Nanobody variants against an Alteromonas DUF3224 protein

Our target is a DUF3224 domain-containing protein from Alteromonas: MNCNGQFSITGWDENILSEKREGVKQTHASITQAYEGSMAGQSDVEFLMSYQTSMLALFVGFESFVGVIDGRRGTISFKHDGKFENGIASSNFSSIDGSATGELSNCDISGTFESAEGGKANYTINLTE

Our starting nanobody, numbered sequentially like the target, is: EVQLLESGGGEVQPGGSLRLSCAASGFTGSPPGMSWYRQAPGKQREWVSTIDIDGRTYYAESVKGRFTISRDNAKNTLYLQMSSLRAEDTAVYYCAALDPDSSLPLFKNYWGQGTLVTVKP

Every structure and every judgment of binding here comes from computation rather than experiment.

We begin with Pro105Asp + Asn109Phe, which ranks worse than the start, our baseline. In the binder's CDR3, Pro105 rests against the target's Trp12, Met49 and Phe84, while Asn109 hydrogen-bonds to the backbone of Trp12. The mutant cannot be placed reliably on the target. A charge in that hydrophobic patch and the loss of a hydrogen-bonding amide could each be responsible.

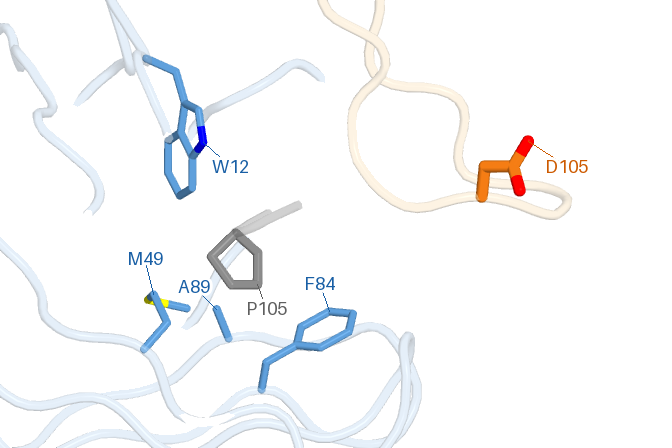
Pro105Asp is overlaid on the baseline pose near Trp12, Met49 and Phe84, with the old side chain gray, the new one orange and target residues blue. Here and below, any dashes link polar atoms that lie close in one sampled model; some don't hold up in repeat predictions, and the text doesn't count them.

Tyr58Asp + Asn109Asp is a poorer predicted binder. Tyr58, in CDR2, lies against the target's Thr10 and Ala34, and aspartate has no ring to cover them. At 109, aspartate keeps asparagine's shape but cannot donate a side-chain hydrogen bond. With no dependable pose, both explanations remain inferences.

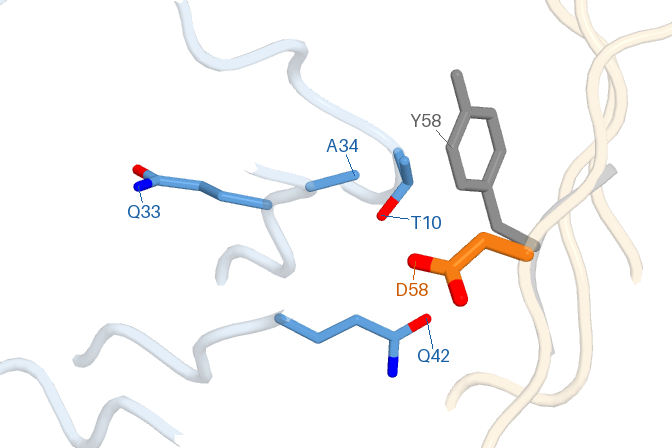
Tyr58Asp is overlaid on the baseline pose beside target Thr10, Ala34 and Gln42.

With Tyr58His alone, the modelled interface deteriorates. The binder's placement becomes uncertain even though the side chain is still aromatic. Perhaps a smaller, more polar ring covers the target's Thr10 and Ala34 less well.

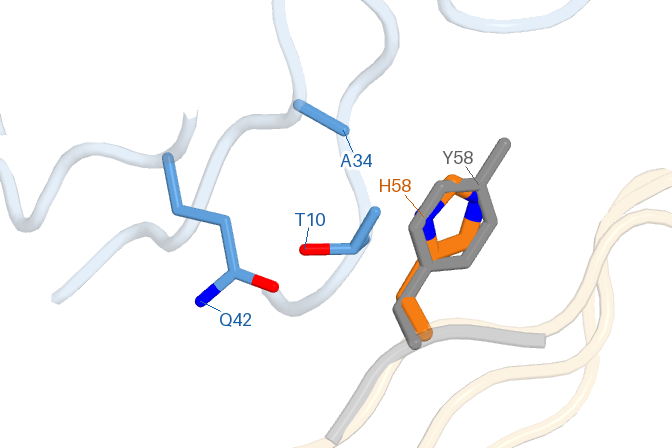
Tyr58His appears with target Thr10, Ala34 and Gln42.

Leu106Trp + Asn109Ile is expected to hurt. Leu106, in CDR3, leans on the target's Phe84, where tryptophan may be too bulky, and isoleucine cannot reproduce asparagine's bond to the Trp12 backbone. The new contacts are too uncertain to favor either explanation.

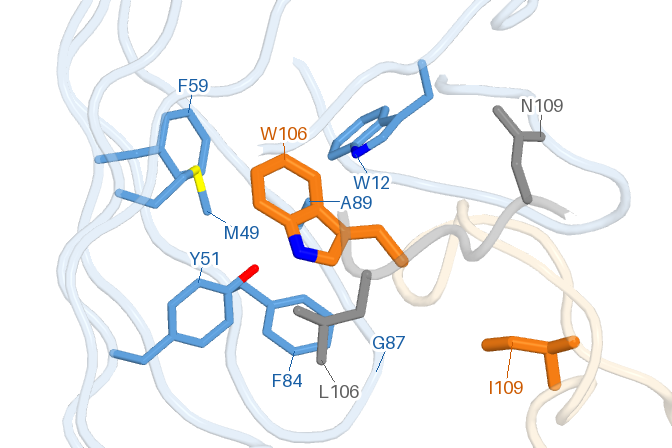
Leu106Trp + Asn109Ile is shown with target residues including Trp12 and Phe84.

Next, Tyr58Thr + Leu106Ile ranks worse, and no convincing complex emerges. Threonine offers less surface to the target's Thr10 and Ala34, while isoleucine changes the branching beside Phe84. Either could loosen the fit.

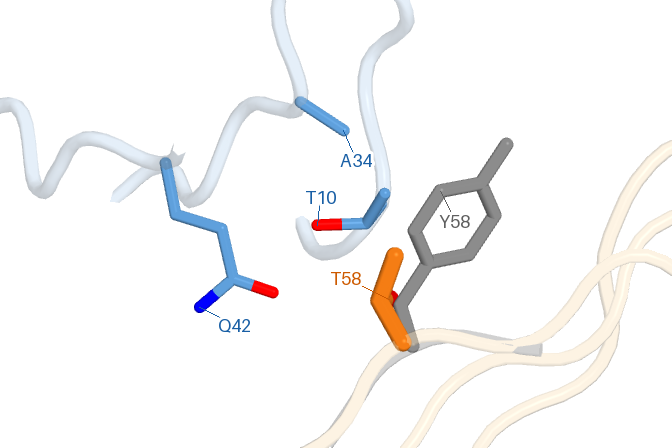
Tyr58Thr is superimposed on the baseline pose near target Thr10, Ala34 and Gln42.

Leu104Asp is predicted to weaken binding. This CDR3 leucine makes a hydrophobic contact with the target's Ile9. We cannot say where the aspartate settles, but a carboxylate would probably pay for shedding water beside that nonpolar side chain.

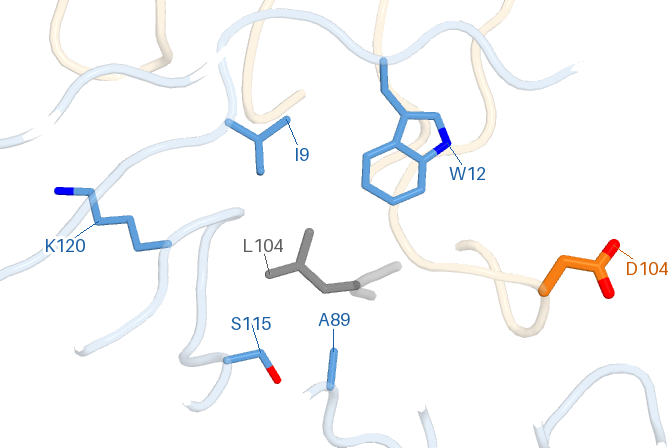
Leu104Asp is overlaid on the baseline pose near target Ile9, Trp12 and Ser115.

Arg56Ser + Leu104Ser gives a poorer predicted binder, with no well-defined placement. Arg56, in CDR2, forms a salt bridge with the target's Glu36, although it also lies near the positive Lys120. Serine would remove attraction and repulsion together, and the second replacement trims the side chain that meets Ile9. Their effects cannot be separated.

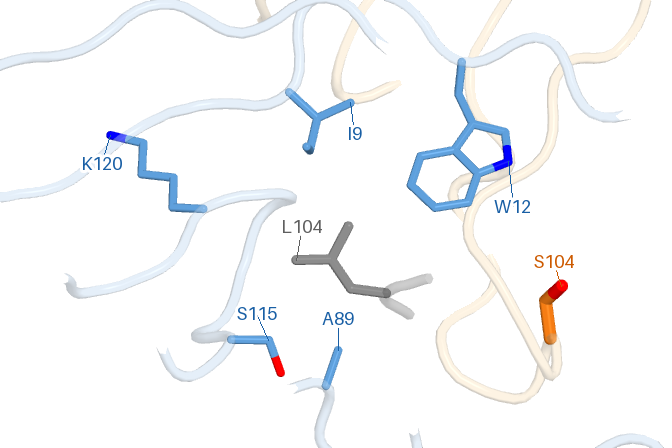
Leu104Ser is superimposed on the baseline pose near target Ile9, Ser115 and Lys120.

Thr50His ranks worse. In CDR2, Thr50 both nestles against the target's Thr10 and hydrogen-bonds to its backbone. The mutant's pose is unreliable, but a ring plausibly fits badly where a small hydroxyl-bearing side chain approaches a strand so closely.

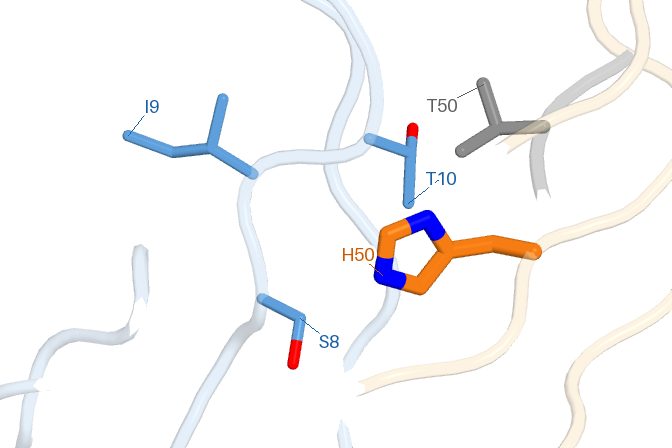
Thr50His is shown beside target Ser8, Ile9 and Thr10.

With Pro105Phe, the modelled interface improves. Proline touches the target's Trp12, Met49 and Phe84; phenylalanine keeps both aromatic partners and exchanges Met49 for Ala89. A broad nonpolar ring probably fills this patch better. This mutant becomes the baseline.

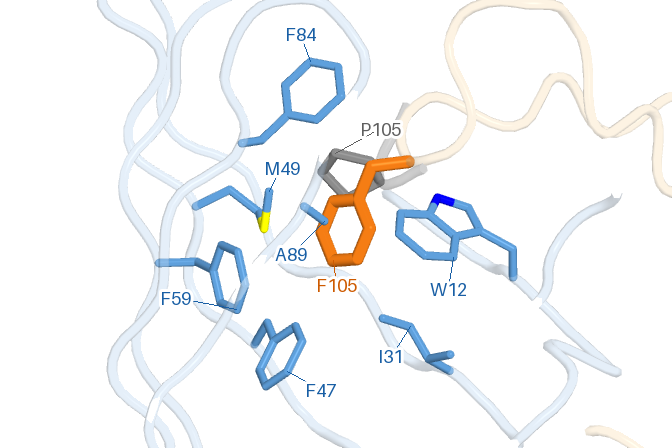
Pro105Phe appears among target Trp12, Met49, Phe84 and Ala89.

Ser103Thr + Phe105Pro is predicted to weaken binding. Neither serine nor threonine at CDR3 position 103 makes a lasting contact with the target. The restored proline reaches only Phe84, losing the target's Trp12 and Ala89, which fits the preference for phenylalanine we have just seen. We keep Phe105.

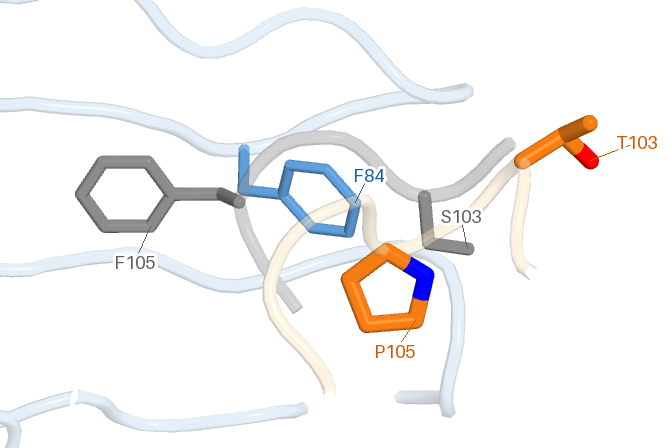
Ser103Thr + Phe105Pro is shown near target Phe84, with the baseline binder laid onto the mutant's pose.

Leu104Ile + Asn109Phe ranks far worse, leaving no trustworthy pose. In this baseline Leu104 only grazes the target's Gly87, whereas Asn109 still bonds to the Trp12 backbone. Losing that bond is a plausible cost, though a beta-branched residue at 104 might also disturb the loop.

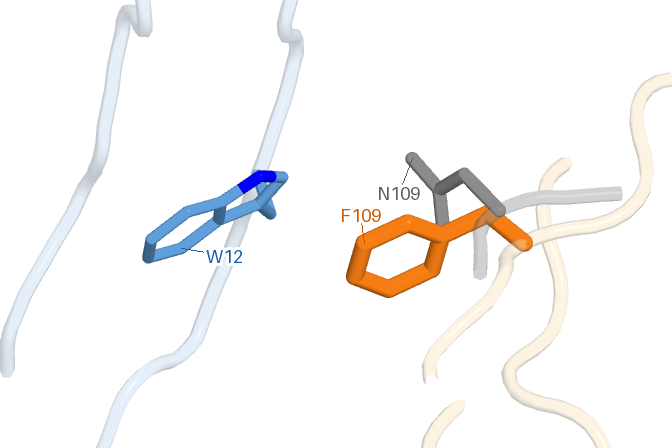
Asn109Phe is overlaid on the baseline pose beside target Trp12.

Gly33Leu, in CDR1, is predicted to strengthen binding. Glycine has no persistent contact here, while leucine reaches the target's Thr10. It seems to add nonpolar cover to a residue the binder already engages through CDR2. We carry Leu33 forward with Phe105.

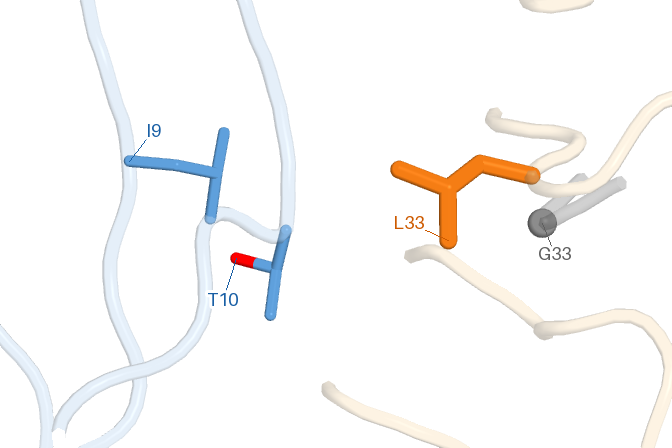
Gly33Leu appears with target Ile9 and Thr10.

For Tyr58Gln + Leu104Thr, the modelled interface deteriorates sharply. Tyr58 still covers the target's Thr10 and Ala34, while Leu104 merely brushes Ala116. The mutant has no reliable placement. A flexible amide may be a poor substitute for the tyrosine ring, but the threonine could contribute too.

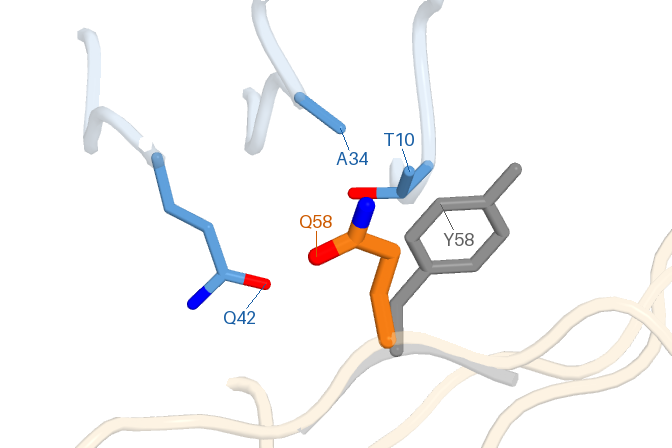
Tyr58Gln is superimposed on the baseline pose near target Thr10, Ala34 and Gln42.

Leu106Thr + Phe107Tyr is a better predicted binder. Leu106 lies against the target's Met55 and Phe84, whereas threonine only skims Phe84. At 107, also in CDR3, tyrosine retains phenylalanine's contacts with the target's Ile9 and Trp12. Both replacements add a hydroxyl, which might suit partly exposed positions, but the contacts do not explain the gain. The pair enters the baseline together.

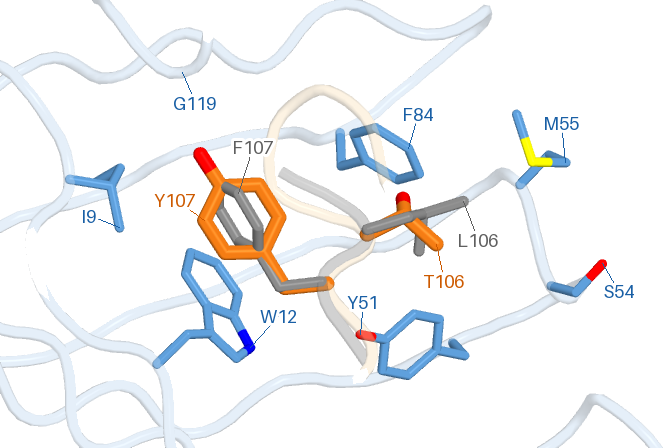
Leu106Thr + Phe107Tyr is shown with target Ile9, Trp12, Met55 and Phe84.

Tyr58Ser + Leu104Ser is expected to hurt greatly. Tyr58 meets the target's Thr10 and Ala34, and Leu104 now rests on Ser115. The mutant cannot be positioned with confidence, perhaps because small polar side chains strip packing surface from two loops at once.

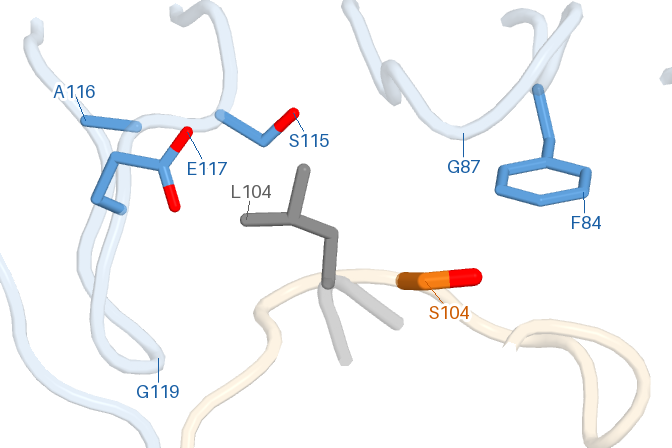
Leu104Ser appears near target Gly87, Ser115 and Ala116.

Leu33Thr + Phe105Trp ranks worse. Threonine loses leucine's contact with the target's Thr10. Tryptophan keeps the target's Trp12 and Ala89 and adds Phe59 and Phe84, and the binder's Ser35 gains a hydrogen bond to the Thr10 backbone. So extra contacts need not mean a better prediction. The lost leucine may outweigh them, or the larger ring may fit awkwardly. The baseline stands.

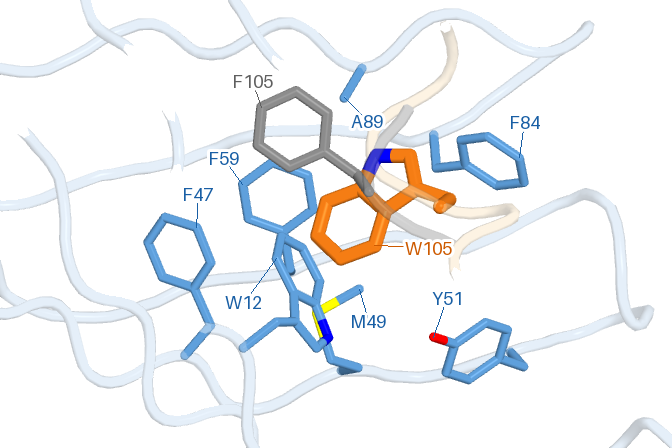
Phe105Trp is shown among target Trp12, Phe59, Phe84 and Ala89.

The best design of the series carries Gly33Leu + Pro105Phe + Leu106Thr + Phe107Tyr. It ranks far better than the start, and its interface is predicted with moderate confidence.

Here is its sequence: EVQLLESGGGEVQPGGSLRLSCAASGFTGSPPLMSWYRQAPGKQREWVSTIDIDGRTYYAESVKGRFTISRDNAKNTLYLQMSSLRAEDTAVYYCAALDPDSSLFTYKNYWGQGTLVTVKP

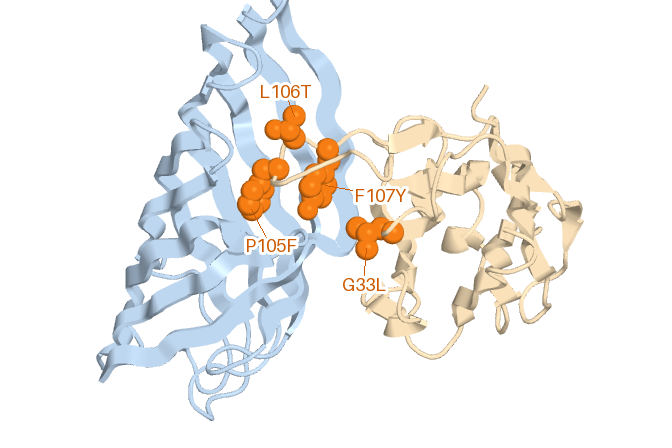
The whole final complex is shown with the target pale blue, the binder pale orange and the side chains that differ from the start as orange spheres.

So what does this target want from a binder? The site is made mostly of strands, and the predictions favor nonpolar cover around the target's Thr10 and Trp12, combined with hydrogen bonds to their backbones. Around Thr10, that means leucine at binder position 33, a compact threonine at 50 and tyrosine at 58. Around Trp12, it means phenylalanine at 105, tyrosine at 107 alongside threonine at 106, and a hydrogen-bonding asparagine at 109. Every mutant lacking Asn109 ranks worse, although none changes it alone. Leucine remains the preferred residue at 104, even as its partner shifts between models.

The binder's framework also takes part: Tyr37 bonds to the Trp12 backbone, Trp47 meets the target's Thr32, and Trp111 and Arg45 engage Asp13, the arginine through a salt bridge. From CDR2, Arg56 pairs with the target's Glu36, and the backbone of Tyr59 bonds to Gln42. These contacts appear in both the starting and final models, but their individual worth is untested.

The predictions argue against aspartate at 104, histidine at 50, a return to proline at 105, and smaller, more polar substitutes for Tyr58. They favor keeping the backbone hydrogen bonds intact while adding hydrophobic side chains that fit beside them.